Designing an antibody against endoribonuclease YbeY

The target is YbeY, an RNA-cleaving enzyme from the Parcubacteria group, possibly a single domain of it.

Target sequence: MRENSEILIYNSTKDKISQKFLKENVKKILRYLKKQKKSFSLILVSSSAMKQKNHYWRKKNQTTTVLTFSEGDIFLCPEEIKKQAFKMKISPKKFYQLLLIHSILHLFGYTHDNKKDTKKMEYLEAKILNSLKN

The binder is an antibody Fv. Starting sequences: VH: QVQLQESGPGLVKPSETLSLTCTVSGFSISGQSWSWIRQPPGKGLEWIGYISASGITYFHSPLKSRVTISVDTSKNQFSLKLSSVTAADTAVYYCAKNLVLYDLFGGSLYTIKYWGQGTLVTVSS VL: DIQMTQSPSSLSASVGDRVTITCRASENIDDYVAWYQQKQGKAPKLLLYADEYRADGVPSRFSGSGSGTDYTLTISSLQPEDFATYFCQHYEDGTFTFGQGTKLEIK

Backbone model:
Amino acid sequence: MRENSEILIYNSTKDKISQKFLKENVKKILRYLKKQKKSFSLILVSSSAMKQKNHYWRKKNQTTTVLTFSEGDIFLCPEEIKKQAFKMKISPKKFYQLLLIHSILHLFGYTHDNKKDTKKMEYLEAKILNSLKN
Amino acid sequence: QVQLQESGPGLVKPSETLSLTCTVSGFSISGQSWSWIRQPPGKGLEWIGYISASGITYFHSPLKSRVTISVDTSKNQFSLKLSSVTAADTAVYYCAKNLVLYDLFGGSLYTIKYWGQGTLVTVSS
Amino acid sequence: DIQMTQSPSSLSASVGDRVTITCRASENIDDYVAWYQQKQGKAPKLLLYADEYRADGVPSRFSGSGSGTDYTLTISSLQPEDFATYFCQHYEDGTFTFGQGTKLEIK
């Protein structure tokens, strides 16, 4: 069966995160989920731009690491990701993997809107993250 | 391009069940969230209910006891049943696709992005 | 449930006017308010919920603002095609709530 997904990456920041790293992890996540045909966009934005988006859409006067639209736009903030990874004592690359898994699962209908769905989603996140190791 | 089309009887007798189907083209119905909204003639919009991406249904409180929303993924359709109808249920009925915005830890935000063209259902003897 | 009250219920204006429609929530809300435009005999069309989505056929003369309980839709220079009914909408905890609508008519 042929893969024909298109993963578009737009980096509007000076952060040097490898687009190859992002694409490879996305492809592994999609392969694990058997959804290799899914197309979507990863949009990397500055902390100030993310704060503006979070304020505008969610009325929160703070930045965040990720915002995901169900139609396939995933916004990532490299600056906040690095800051939160440091606080959590994990590598930024591992945190990117967690955020990619989380966002992609939302595109496929996983939610954390109730306790049952949260447990299901968290279980799957852990399984996929482990599959990306090594 | 996403398109939604309502279908079903335009006339329903009082006390019977109103049944509508929404056929979705240009997008898979799986893993997405879908709404039904109605508009009585000359009046405003009334949300009826939605089904979440995980299959959980949410209904407008006054209608909750009479409403069923279901999904048929094999036909790429979702449907509405409204039981025990009266003249007050006469309205244009819209099916719709929700747009959902997810945060890492926050609750999901729901908006209605794509609307069907609407179908008038009249409740009359 | 949260109630959304629009004002005014109807409004007469001329082409070129600046128009403001207000939506008030029955309590403080932290979520976005969406706005819809409905021309007579047509389905509603999503007008605003974020600046990013305005570009798909929604002109820059439409803007939204608000916080807490008070939210506004502004049309900076009214055009002939803008005469329609406008609805606000809020979502919280499994519930969509629409305002009752504001009919914008030509003066």

The site centres on the target's Val66–Phe69 strand, flanked by a basic stretch around Arg58 and by the helix and loop running from His102 to Asp117. Heavy- and light-chain residues carry the prefixes H: and L:, numbered sequentially along each chain; unprefixed residues are the target's. All structures and binding outcomes here are computed, not measured.

Problem. What consequence does H:Gly31Phe have for binding?

Solution. Predicted binding becomes stronger. The glycine in CDR-H1 only grazes Leu107, Phe108 and Gly109, whereas phenylalanine rests against Lys35, Phe108 and Gly109. Covering this largely nonpolar patch probably outweighs a lost hydrogen bond between H:Tyr110 and Asp113. The change is kept.

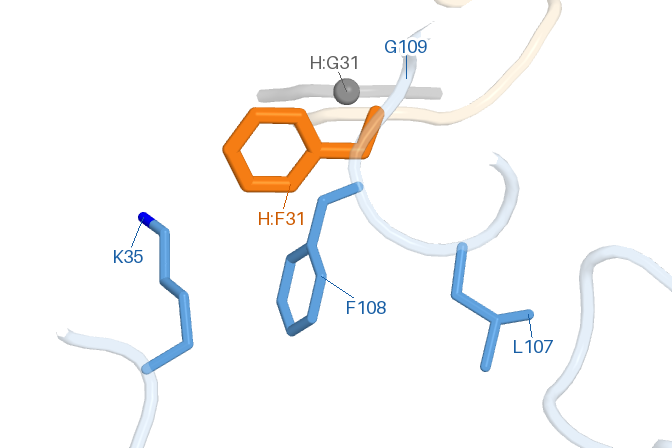
H:Gly31Phe near Lys35, Phe108 and Gly109, with the old residue gray, the new one orange and target residues blue. The close-ups each come from a single predicted structure, whose polar contacts are dashed; the discussion ignores those that don't recur across predictions.

Problem. Plainly put, does H:Tyr102Asn help or harm binding?

Solution. It harms predicted binding greatly, and the mutant cannot be placed confidently. This CDR-H3 tyrosine pairs its backbone with Thr68 and lies against Thr68, Ser70 and His106. Asparagine is probably too small to replace it, and is discarded.

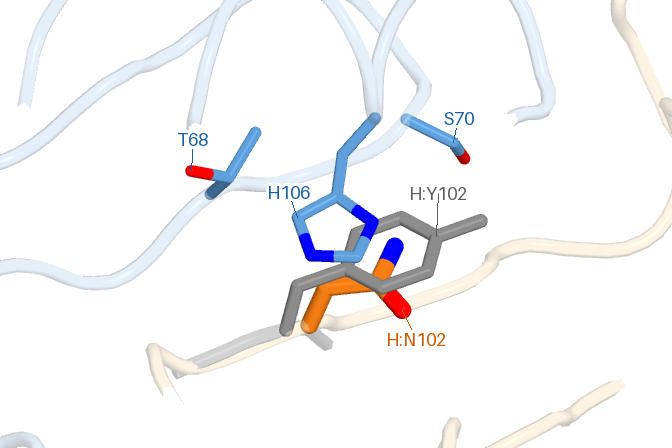
H:Tyr102Asn beside Thr68, Ser70 and His106.

Problem. Does H:Asn98Gly sacrifice binding strength?

Solution. Yes, predicted strength falls sharply, with no reliable binding orientation. The asparagine merely brushes Ser70, so contacts do not explain this. Glycine may make CDR-H3 too flexible, and H:Asn98 stays.

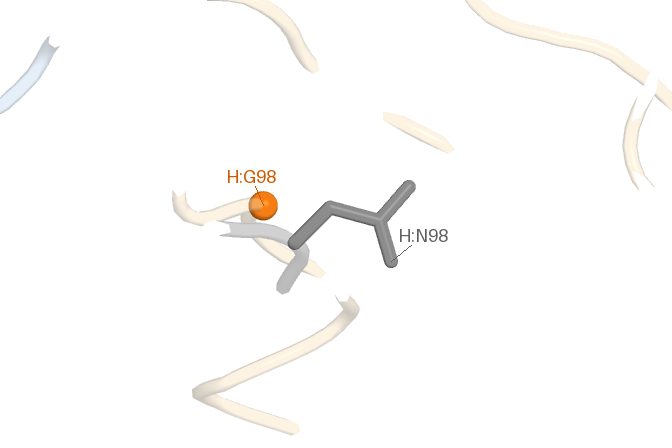
H:Asn98Gly, with no target residue near enough to draw.

Problem. Does H:Tyr102Phe/H:Tyr110Met favour or disfavour binding?

Solution. It strongly disfavours modelled binding and leaves the docking uncertain. H:Tyr102 loses its hydroxyl beside Thr68, Ser70 and His106, while H:Tyr110, in light contact with Asp113, loses its whole aromatic group. Either could be responsible, and both tyrosines stay.

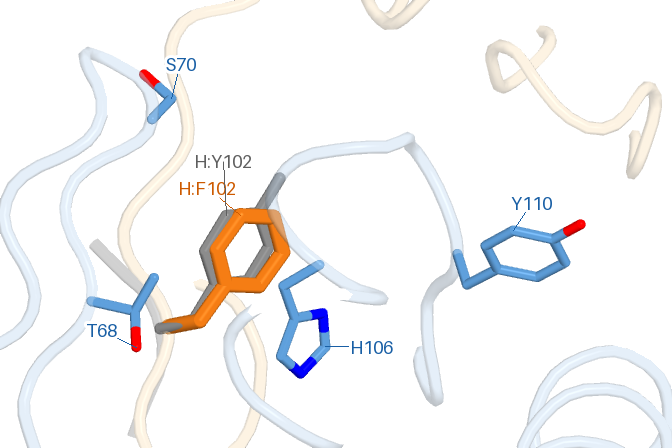
H:Tyr102Phe among the target's Thr68, Ser70, His106 and Tyr110.

Problem. Is H:Ala53Gln harmful or helpful to the complex?

Solution. Very harmful, by prediction, with no dependable complex emerging. The CDR-H2 alanine sits against Gly109, where a longer, polar side chain probably lacks room. Alanine is retained.

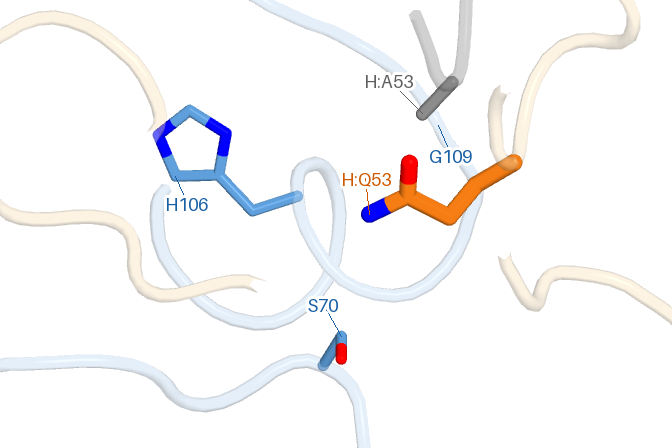
H:Ala53Gln near Ser70, His106 and Gly109.

Problem. If we swap in L:Asp51Asn/L:Tyr53Met, does the binder hold on any differently?

Solution. Yes, its predicted hold is far weaker and its placement uncertain. In CDR-L2, L:Tyr53 leans on Tyr56, while L:Asp51 has no consistent partner. Losing the ring or losing negative charge near a basic surface could each matter. Neither change is kept.

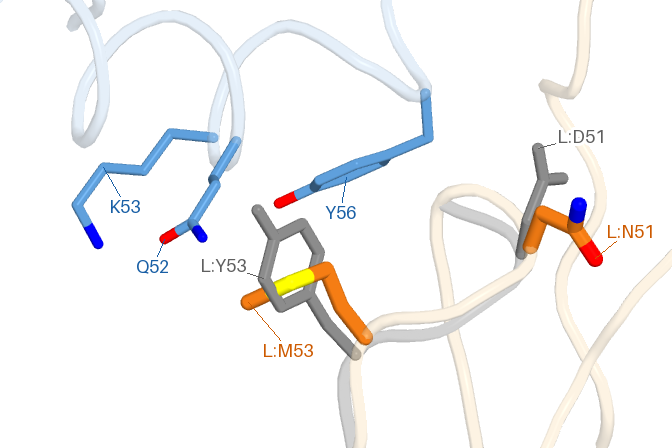
L:Asp51Asn/L:Tyr53Met, laid onto the earlier design's pose, near Gln52, Lys53 and Tyr56.

Problem. What consequence does H:Phe31Asn/H:Leu104Pro have for binding?

Solution. Predicted binding becomes weaker, and no arrangement is convincing. The mutant gives up the ring against Lys35, Phe108 and Gly109, and the leucine nestled among Val66, Leu99 and His102. Proline may also distort CDR-H3. The effects cannot be separated, and the pair is dropped.

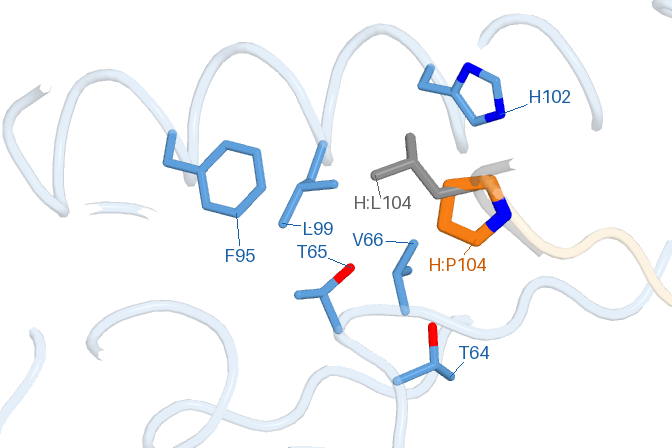
H:Leu104Pro near Val66, Leu99 and His102.

Problem. Plainly put, does H:Leu109Lys/L:Tyr49Thr help or harm binding?

Solution. Neither, really, in the prediction. H:Leu109 only skims Trp57, and lysine brings a positive charge close to Arg58. Framework L:Tyr49 grazes Tyr56 and Phe69, whereas threonine settles against Trp57. H:Leu99 also gains contact with Trp57, and the L:Gly66 backbone hydrogen-bonds to Lys59. These gains may offset the repulsion, but the best design so far stands.

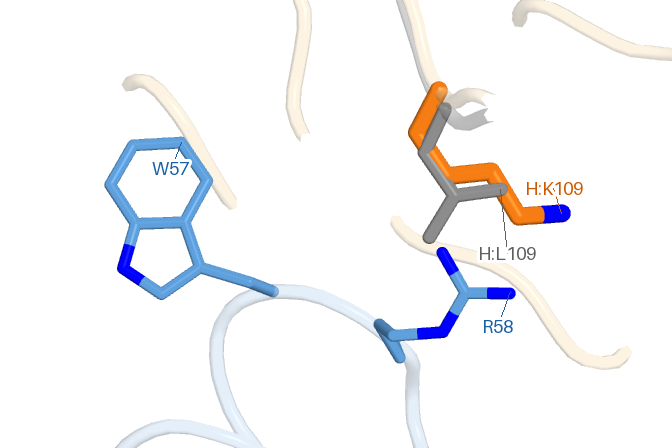
H:Leu109Lys beside Trp57 and Arg58.

Problem. Does H:Val100Tyr sacrifice binding strength?

Solution. Yes, much of the predicted strength goes, along with any trustworthy docking. Valine fits against Ser70 and hydrogen-bonds to it through the backbone. A bulky ring probably pushes this close pairing apart, and valine stays.

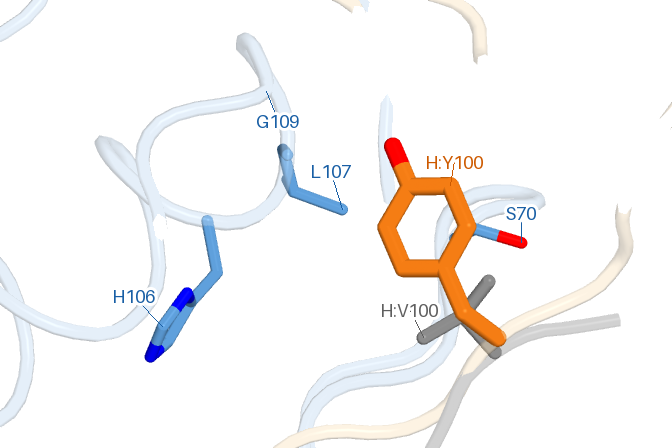
H:Val100Tyr near Ser70, His106, Leu107 and Gly109.

Problem. Does H:Ile56Ser favour or disfavour binding?

Solution. It favours predicted binding. The CDR-H2 isoleucine hardly reaches Asn114 and Asp117, whereas serine hydrogen-bonds to Asp117. A small hydroxyl appears to suit this polar edge better than a hydrocarbon. H:Tyr110 also regains its bond to Asp113, and L:Tyr32 contacts Lys59. The change joins H:Gly31Phe in the best design so far.

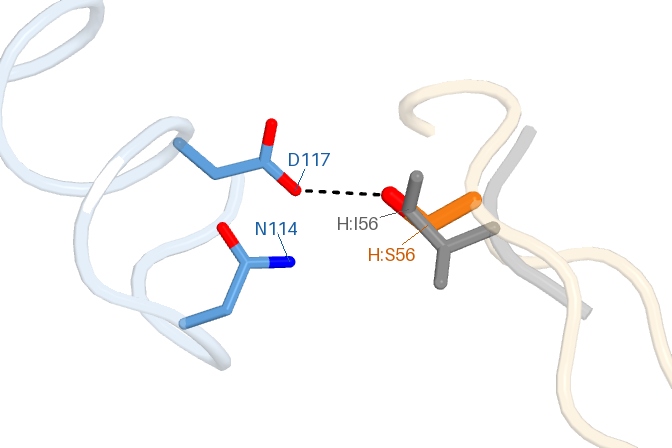
H:Ile56Ser beside Asn114 and Asp117.

Problem. Is H:Phe31Leu/L:Tyr49His harmful or helpful to the complex?

Solution. Very harmful to the modelled complex. Histidine preserves what L:Tyr49 now does, hydrogen-bonding to Tyr56 and lying against Tyr56 and Trp57. Leucine keeps Phe108 but trades Lys35 and Gly109 for Lys38. H:Ala53 loses Gly109, and H:Ser54, though now resting against Gly109, loses its hydrogen bonds to that residue and Asp117. New backbone bonds from H:Leu104 to His102 and His112 apparently cannot compensate. This pattern suggests the leucine is the costlier change, without proving it. Both are dropped.

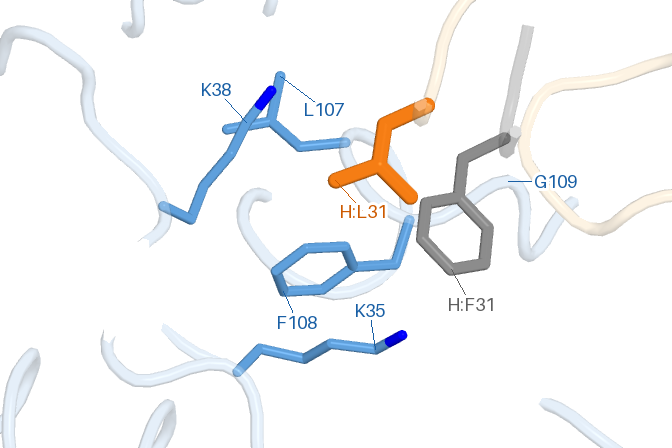
H:Phe31Leu near Lys35, Lys38, Phe108 and Gly109.

Problem. If we swap in H:Leu101Glu/H:Asp103Asn, does the binder hold on any differently?

Solution. Yes, it is predicted to hold on far better. H:Leu101 lies against Trp57, Arg58, Leu67 and Phe69. Glutamate keeps the last two, rests against His55, and hydrogen-bonds to His55 and the backbone of His55 and Tyr56. Its stem thus seems to serve the nonpolar strand while its tip secures the loop. Asparagine gives up the salt bridges from H:Asp103 to Arg58 and Lys60, but keeps a backbone bond to His112 and adds one to His102.

Nearby contacts rearrange too. L:Tyr49 moves from Trp57 to His55, L:Asp31 replaces L:Tyr32 against Lys59, and L:Ala50 replaces H:Gly107 in hydrogen-bonding to Arg58. The credit belongs to the pair, and both are carried forward.

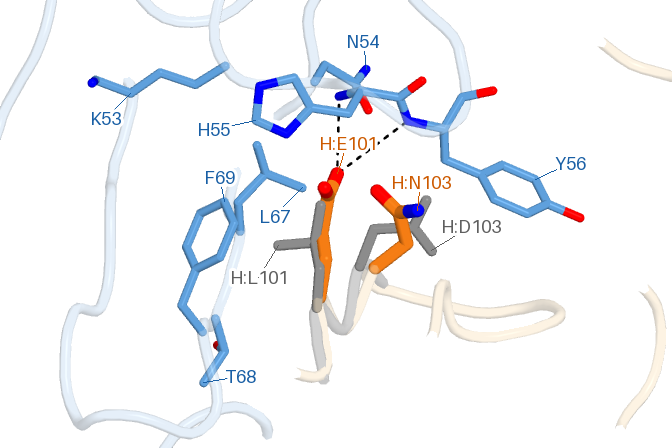
H:Leu101Glu/H:Asp103Asn, with His55, Tyr56, Leu67 and Phe69.

Problem. What consequence does H:Phe31Tyr/H:Glu101Tyr have for binding?

Solution. Predicted binding becomes weaker. H:Tyr31 keeps Phe108 and Gly109 and adds a hydrogen bond to Lys35. H:Tyr101 still touches His55 and Phe69 but loses Leu67 and the glutamate's hydrogen bonds. L:Asp31 also loses Lys59, and L:Tyr53 loses Arg58. Removing the glutamate is the likelier cause, though it is not tested alone. Neither change is kept.

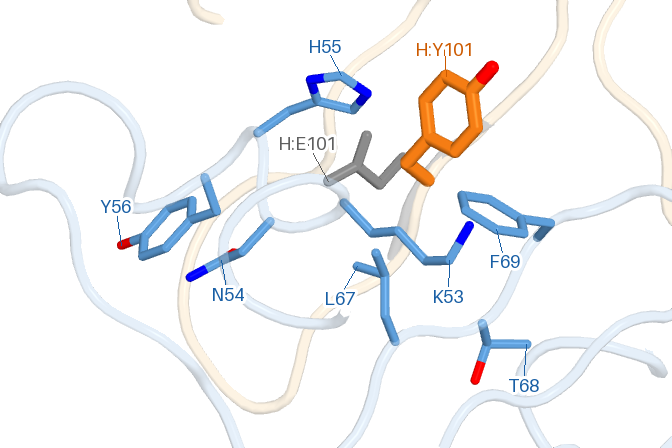
H:Glu101Tyr near His55, Tyr56, Leu67 and Phe69.

Problem. Plainly put, does H:Leu104Phe/L:Asp51Gly help or harm binding?

Solution. Neither, really; predicted binding is about the same. Phenylalanine keeps Leu99 and His102 and exchanges Val66 for Phe95 and Leu98, while H:Asn103 gains Thr64 and Leu67. Glycine removes the salt bridge that L:Asp51 now makes with Arg58, and the L:Gly66 bond to Lys59 disappears. Fuller nonpolar contact may balance these losses. The mutant is not adopted.

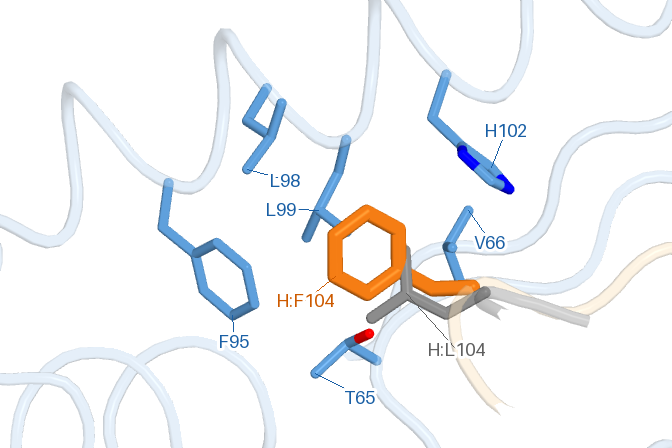
H:Leu104Phe among Val66, Phe95, Leu98, Leu99 and His102.

The best design overall is H:Gly31Phe/H:Ile56Ser/H:Leu101Glu/H:Asp103Asn, with a confidently modelled interface and far better predicted binding than the start.

Final sequences: VH: QVQLQESGPGLVKPSETLSLTCTVSGFSISFQSWSWIRQPPGKGLEWIGYISASGSTYFHSPLKSRVTISVDTSKNQFSLKLSSVTAADTAVYYCAKNLVEYNLFGGSLYTIKYWGQGTLVTVSS VL: DIQMTQSPSSLSASVGDRVTITCRASENIDDYVAWYQQKQGKAPKLLLYADEYRADGVPSRFSGSGSGTDYTLTISSLQPEDFATYFCQHYEDGTFTFGQGTKLEIK

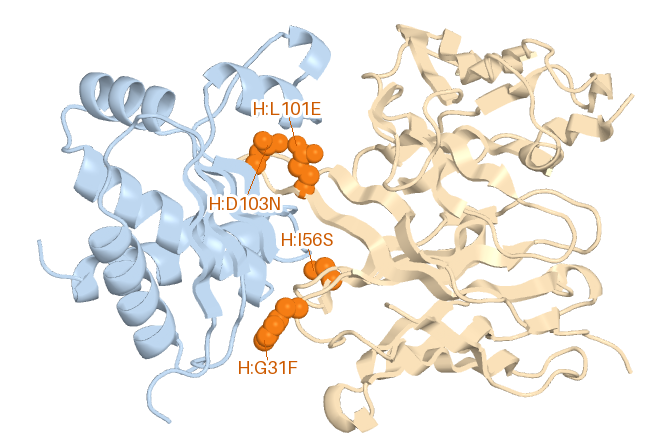
The final complex, with the target pale blue, the binder pale orange and the changed side chains as orange spheres.

The predictions favour a CDR-H3 that pairs its backbone with Thr68 and Ser70, using compact H:Val100 and aromatic H:Tyr102. They favour H:Glu101 reaching His55 and Tyr56, together with neutral H:Asn103, and a sizeable nonpolar side chain at H:104 against Leu99 and His102. Around this core, the preferred design puts phenylalanine at H:31 over Phe108 and Gly109, alanine at H:53, and serines at H:54 and H:56 facing Asp117. It also matches charges, with H:Lys97 and H:Lys113 meeting Glu71, and L:Asp31, L:Asp51 and L:Glu52 meeting Lys59 and Arg58.

The predictions argue against added bulk at H:53 or H:100, glycine at H:98 and asparagine at H:102. Less certainly, since the changes come in pairs, they also discourage removing the ring at H:31 or L:53, placing proline at H:104, or giving up the glutamate at H:101.